# Fitting a minibinder to a bacterial transaminase

A lysine stands out on one helix of the target, a bacterial glutamine-scyllo-inositol transaminase. Its long hydrocarbon stem offers a surface for nonpolar side chains, while its charged tip can form hydrogen bonds and salt bridges. The starting design, a 78-residue minibinder, meets both parts.

Target sequence: MATIQKFEDLICWQKARELANFIFDLTDKPSFKDRGLKNQIRRAAVSPMSNIAEGFDRATRGEFVDALFIAKGEVGEVRSQLYLAYDRKYIDISTFRDGLNL

Starting binder: MSDDEEIERMMREIASSEPLVADFLDPNSPLGLALDHYGEVKIEAARRARDGDPGAPAFYRRALEALRRAFREAQRRQ

In silico complex, binder last:
Amino acid sequence: MATIQKFEDLICWQKARELANFIFDLTDKPSFKDRGLKNQIRRAAVSPMSNIAEGFDRATRGEFVDALFIAKGEVGEVRSQLYLAYDRKYIDISTFRDGLNL
Amino acid sequence: MSDDEEIERMMREIASSEPLVADFLDPNSPLGLALDHYGEVKIEAARRARDGDPGAPAFYRRALEALRRAFREAQRRQ
Repeated sequence: MATIQKFEDLICWQKARELANFIFDLTDKPSFKDRGLKNQIRRAAVSPMSNIAEGFDRATRGEFVDALFIAKGEVGEVRSQLYLAYDRKYIDISTFRDGLNL
Repeated sequence: MSDDEEIERMMREIASSEPLVADFLDPNSPLGLALDHYGEVKIEAARRARDGDPGAPAFYRRALEALRRAFREAQRRQ
């Protein structure tokens, strides 16, 4: 029984949306000086939203499952890049902890 | 219902529950471990089947059953 009719209803998509906004907020700060890393992490943070939505809308066998595993890997990429941003002092430790807990 | 349909239904249920999404993303949770293991076994079982290994179906089924157990356990903890 499917009570979910749109990808916006998916909790995983909602969490991905929260992650994307968090990353855009932290990369808008003046302390985040590296434009290359900023662009990379923003792309990685948006991709889970896109993959979940695309996989859900296609509604064919296996595409949704594949999309969720791809999104999981992209979240891992964001986590990896948060470590670098912290090491480079672009974000402080409280922001870094918030990103890891999201 | 096919195994693929069962997995898709399971994933849709995970995607709709905040605690299950958290477990899915945590590679150290029982559910996360079972999902990662299932993905690896699915690829390897397909390779073994192409090579004619008669044990490939059982290999796949064991991983699927382990995933089923982890999923039910994660649901109970909610």

All structures here, and the effect of every mutation, come from computation rather than measurement. Each mutant is compared with the parent, the best design so far, and replaces it only if predicted binding improves.

## S17Q

Binder S17, in the loop between helices 1 and 2, only grazes target I11. True or false: compared with the parent, S17Q changes predicted binding very little.

Result: True. Glutamine is longer, but it too only brushes I11, so its extra reach seems to go unused. The parent stays.

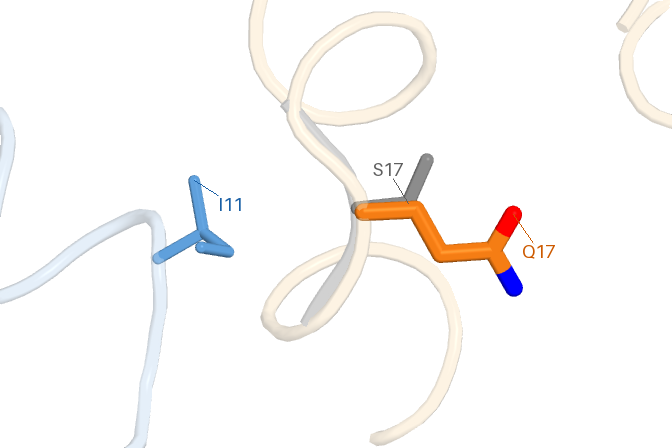
S17Q beside target I11, with the old side chain in gray, the new one in orange and target residues in blue. Only one of the repeated predictions is pictured each time, with dashes for its possible hydrogen bonds; only those that persist from model to model count as bonds in the text.

## S16D

Binder S16, at the end of helix 1, rests against target I4. For predicted binding, is the S16D mutant an upgrade or a downgrade?

Result: Neither; a sideways move. Aspartate trades I4 for glancing contact with target D9, L10 and I11. Elsewhere, binder E5 reaches target R61 while binder V21 leaves target I11. The gains and losses may cancel, and S16 is kept.

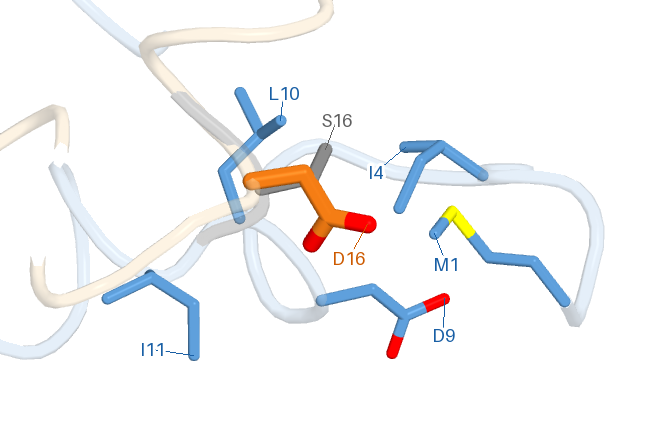
S16D with target M1, I4, D9, L10 and I11.

## E5D

Binder E5, early in helix 1, has no consistent partner on the target. Quick question: does E5D make the binder bind better in the prediction?

Result: No, predicted binding stays about the same. The shorter acid forms a salt bridge with target R61, but such pairs often add little when water competes for both charges, which may be the case here. The mutation is dropped.

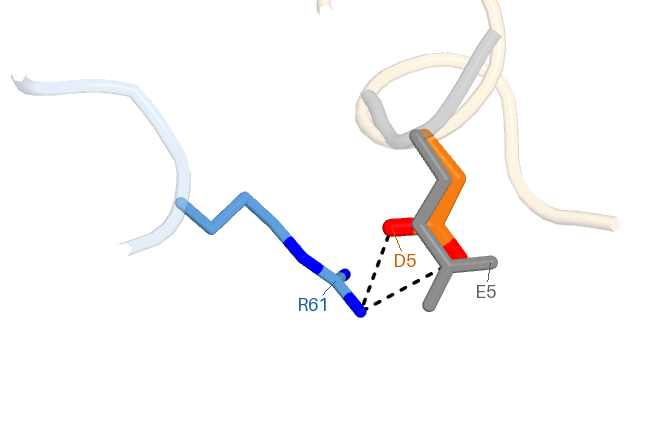
E5D with target R61.

## R12Y

Binder R12, in helix 1, lies against the rings of target F56 and F64. Is predicted binding gained or reduced with R12Y?

Result: Neither; it is essentially unchanged. Tyrosine meets the same phenylalanines. Arginine and tyrosine both have flat groups that can lie against a ring, which probably lets one stand in for the other. R12 remains.

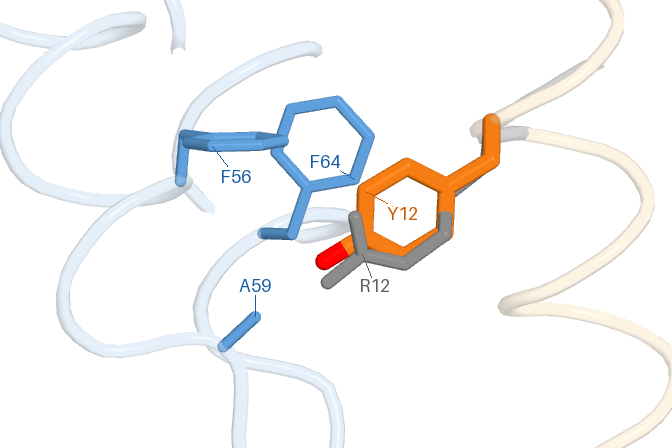
R12Y with target F56, A59 and F64.

## E18D

Binder E18, in helix 2, leans on target I11 and forms a salt bridge with target K15. True or false: E18D changes predicted binding very little.

Result: False; predicted binding deteriorates. The mutant cannot be placed reliably on the target, so its contacts are unknown. Aspartate keeps the charge but is a carbon shorter, suggesting that glutamate's length is needed to cover I11 and still reach K15. E18 stays.

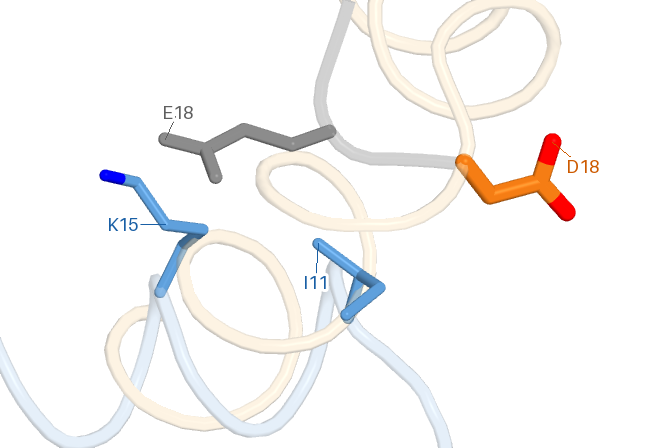
E18D laid onto the parent's pose, with target I11 and K15.

## G32A

Binder G32, in helix 3, makes only faint contact with the target's prominent lysine, K72. For predicted binding, is G32A an upgrade or a downgrade?

Result: Neither; a sideways move. Alanine also just skims K72, so the added methyl group appears to fit without contributing much. The parent keeps its glycine.

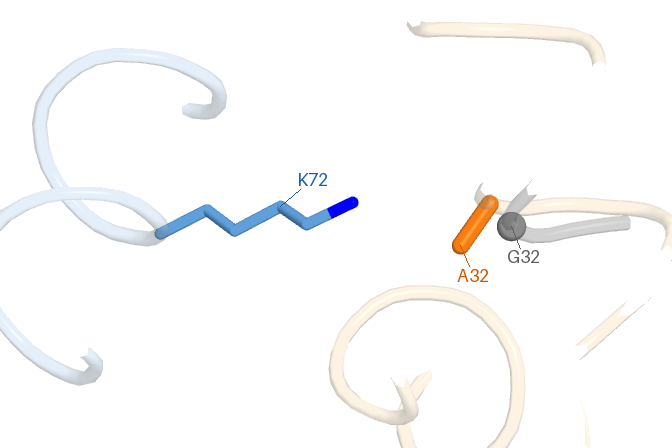
G32A with target K72.

## A15L

Binder A15, in helix 1, sits against target C12 and F64, and its backbone hydrogen-bonds to the backbone of target I11 and C12. Does A15L improve predicted binding?

Result: No, the mutant is predicted to bind worse and is set aside. It settles into no dependable position on the target. One plausible reading is that backbone hydrogen bonds require the chains to approach closely, leaving too little room for leucine.

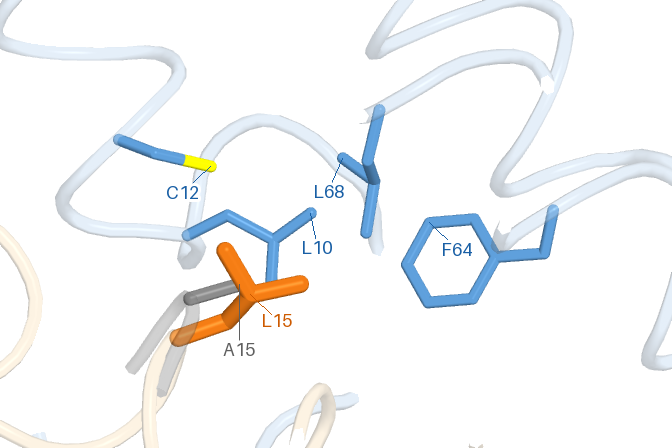
A15L with target L10, C12, F64 and L68.

## G39M

Binder G39, in helix 3, makes no lasting contact with the target. Is predicted binding gained or reduced with G39M?

Result: Gained. Methionine reaches target V65 and F69. Its flexible, nonpolar side chain probably covers hydrophobic surface that glycine cannot, and replacing glycine may also steady the helix. This mutant becomes the parent.

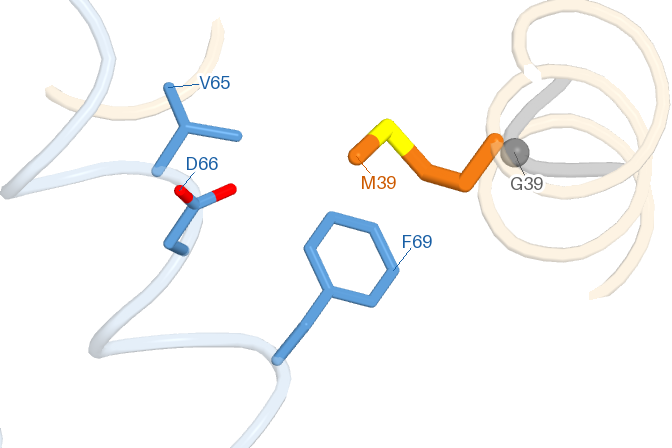
G39M with target V65, D66 and F69.

## A15Y

In the new parent, binder A15 still touches target C12 and F64 and keeps its backbone bonds to I11 and C12. True or false: A15Y changes predicted binding very little.

Result: False; predicted binding deteriorates sharply. No trustworthy arrangement of the complex emerges. As with leucine, crowding is the likely cause, and a large, rigid ring would be hard to fit between closely spaced chains. Alanine stays.

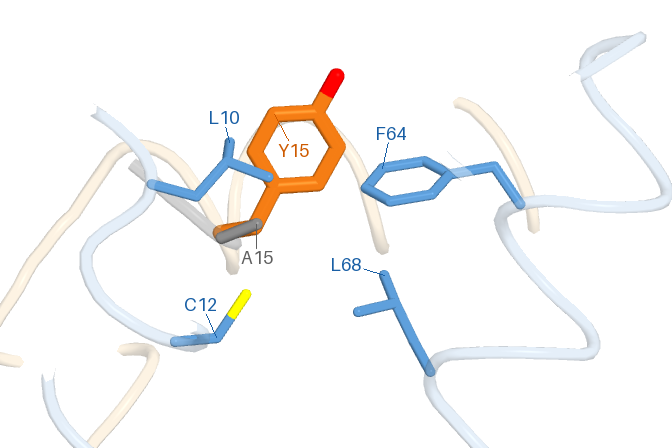
A15Y with target L10, C12, F64 and L68.

## L25F

Binder L25, in helix 2, rests on target K72. For predicted binding, is the L25F mutant an upgrade or a downgrade?

Result: An upgrade, and a large one. Phenylalanine keeps K72 and extends to target A71 and V75. The rest of the interface adjusts: binder E8 meets target V65 and binder V21 meets target K15, while binder F24 leaves target F69 and binder M39 leaves target V65.

The broad ring probably fills the nonpolar patch beside the lysine's stem more completely than leucine does. L25F joins G39M in the parent.

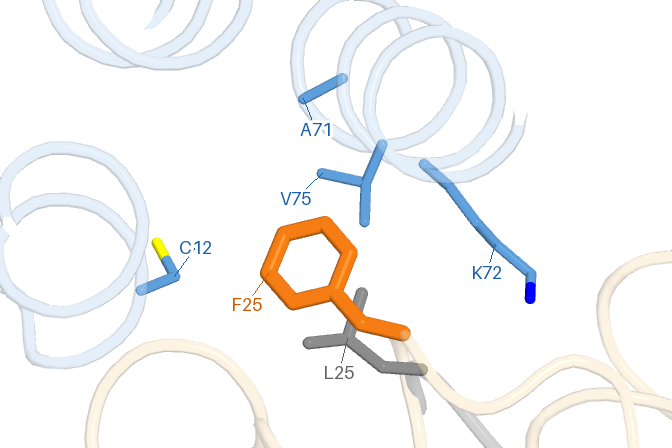
L25F with target C12, A71, K72 and V75.

## A15E

Binder A15 remains tucked against target C12 and F64, bonded through its backbone to I11 and C12. Quick question: does A15E raise predicted binding?

Result: No, predicted binding falls. Glutamate lies along target L10 and I11 and hydrogen-bonds to the backbone of I11 and C12, but alanine's snug contact with C12 and F64 is gone. Binder F25 picks up target C12, whereas binder R12 loses target F64 and binder V21 loses target K15. The longer side chain seems to disturb the local fit despite its hydrogen bonds, and the parent is unchanged.

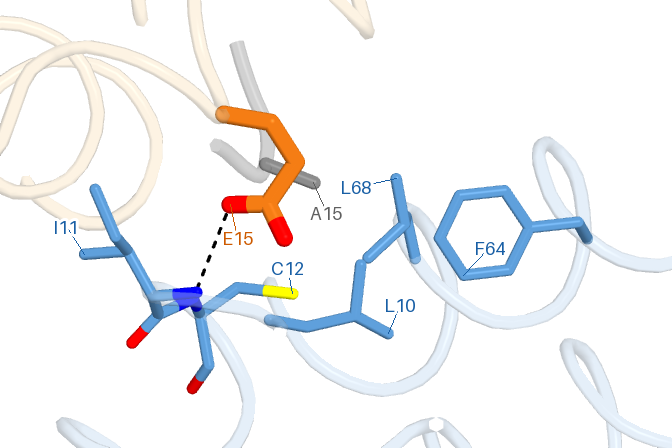
A15E with target L10, I11, C12, F64 and L68.

## I7L

Binder I7, in helix 1, touches target V65. Is predicted binding gained or reduced with I7L?

Result: Neither; it stays about level. Leucine keeps the V65 contact, and binder Y38 now meets target F69 with no evident benefit. Aliphatic side chains of this size appear to serve equally well, and I7 is retained.

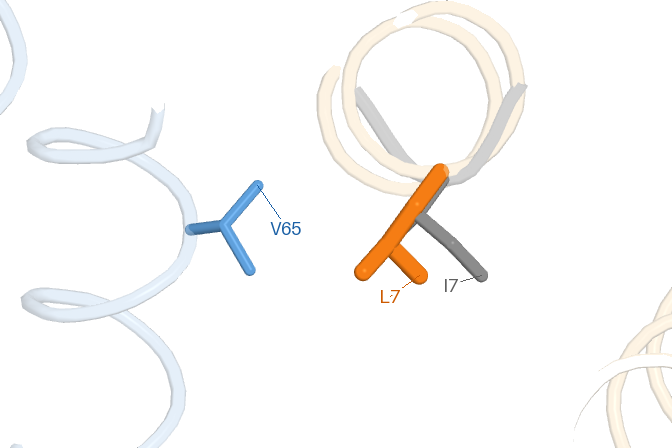
I7L with target V65.

## P27S

Binder P27, in the loop between helices 2 and 3, lightly brushes target K72 and R79. True or false: P27S changes predicted binding very little.

Result: False; predicted binding deteriorates. Serine hydrogen-bonds to K72, binder F24 regains target F69, and binder V21 loses target K15. These contacts do not readily explain the decline. Proline restricts the backbone, so it may hold the loop in a shape that positions the neighboring helices. P27 stays.

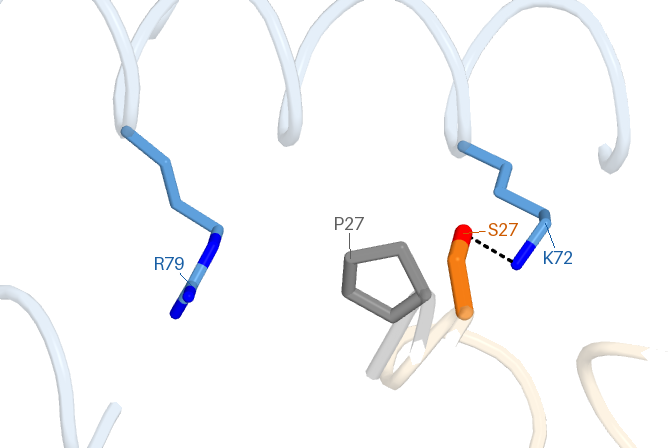
P27S with target K72 and R79.

## I7F

Back in helix 1, the parent's I7 sits against target V65. For predicted binding, is I7F an upgrade or a downgrade?

Result: A downgrade. The ring reaches target F69 as well as V65, and binder F24 also meets F69, but binder E8 loses V65. Since leucine is tolerated here, the ring's bulk or shape may nudge helix 1 out of place, though the contacts alone do not settle it. The mutation is discarded.

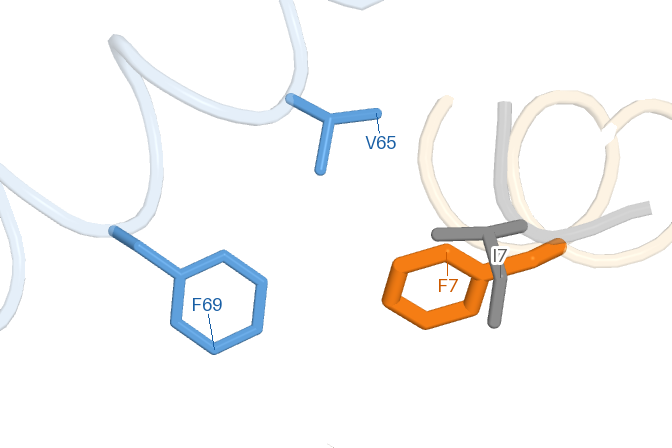
I7F with target V65 and F69.

## V21A

Binder V21, in helix 2, contacts target I11, C12 and K15. Does V21A improve predicted binding?

Result: Yes, predicted binding goes up. Alanine keeps I11 and C12 and gives up K15, while binder F25 now reaches target C12. Trimming the branched valine may let the nearby ring settle closer, and alanine also suits a helix better. V21A is carried forward.

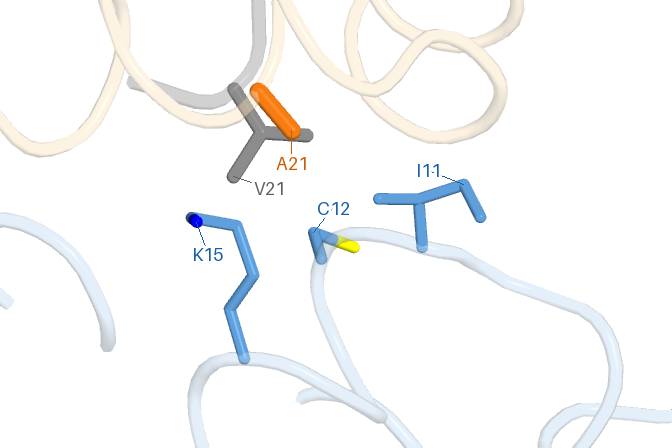
V21A with target I11, C12 and K15.

## A15L alongside A21, F25 and M39

In this parent, binder A15 still meets target C12 and F64 and forms its backbone bonds with I11 and C12. Is predicted binding gained or reduced with A15L in these surroundings?

Result: Reduced, by a large margin. Leucine contacts target L10, C12, F64 and L68, but the backbone hydrogen bonds disappear. Binder M11 also loses target V65, and binder S16 loses target I4. Leucine probably props the chains apart, costing more than its nonpolar contacts return. The parent keeps A15.

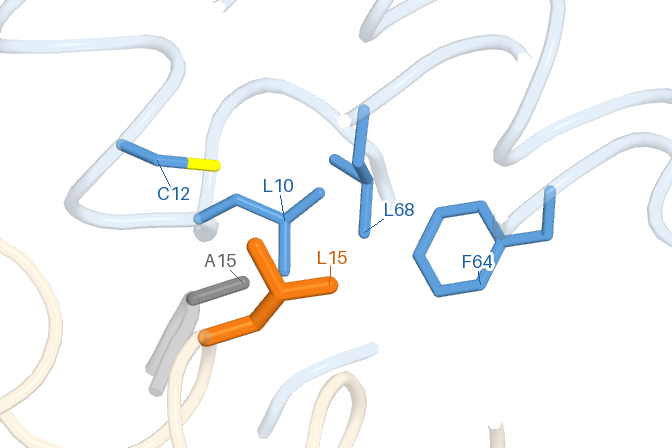
A15L with target L10, C12, F64 and L68.

## The resulting design

The best design carries V21A, L25F and G39M. It is predicted to bind far better than the starting binder, and its interface is modelled with confidence.

Final binder: MSDDEEIERMMREIASSEPLAADFFDPNSPLGLALDHYMEVKIEAARRARDGDPGAPAFYRRALEALRRAFREAQRRQ

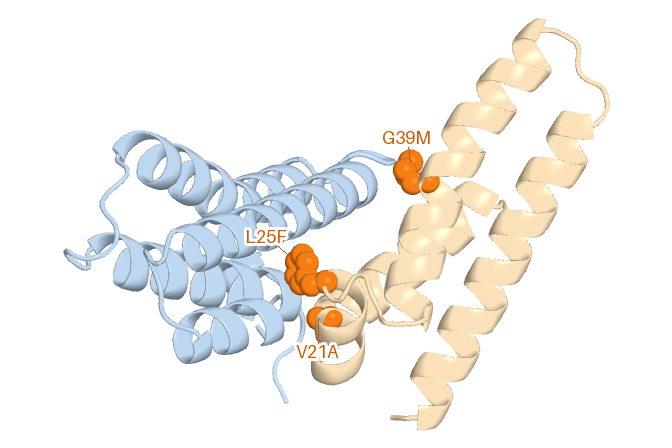
The whole final complex, with the target in pale blue, the binder in pale orange and the side chains that differ from the start as orange spheres.

## What this target wants from a binder

The predictions favor nonpolar cover around target K72, with polar partners for its tip. Binder F24, F25 and L35 lie against this lysine, the backbones of F24 and G32 hydrogen-bond to it, and D36 supplies a salt bridge. Phenylalanine at binder position 25, which also reaches target A71 and V75, gives the largest predicted gain. F24, L35 and D36 are not mutated here, so their roles rest on modelled contacts alone.

Along target V65, L68 and F69, the favored design places hydrophobic side chains: isoleucine or leucine at binder position 7, the original M11, and methionine in place of glycine at 39.

Near target I11 and C12, the predictions favor small residues. Alanine at binder position 15 allows backbone hydrogen bonds between the chains, and alanine does better than valine at 21. Beside them, binder position 18 prefers glutamate, which pairs with target K15.

The changes to avoid, by these predictions, are enlarging binder A15, shortening E18, putting phenylalanine at 7 and replacing P27 with serine. The swaps tried at binder positions 5, 12, 16, 17 and 32 make little difference. Added bulk appears to help only where the target has nonpolar surface to cover and room to receive it.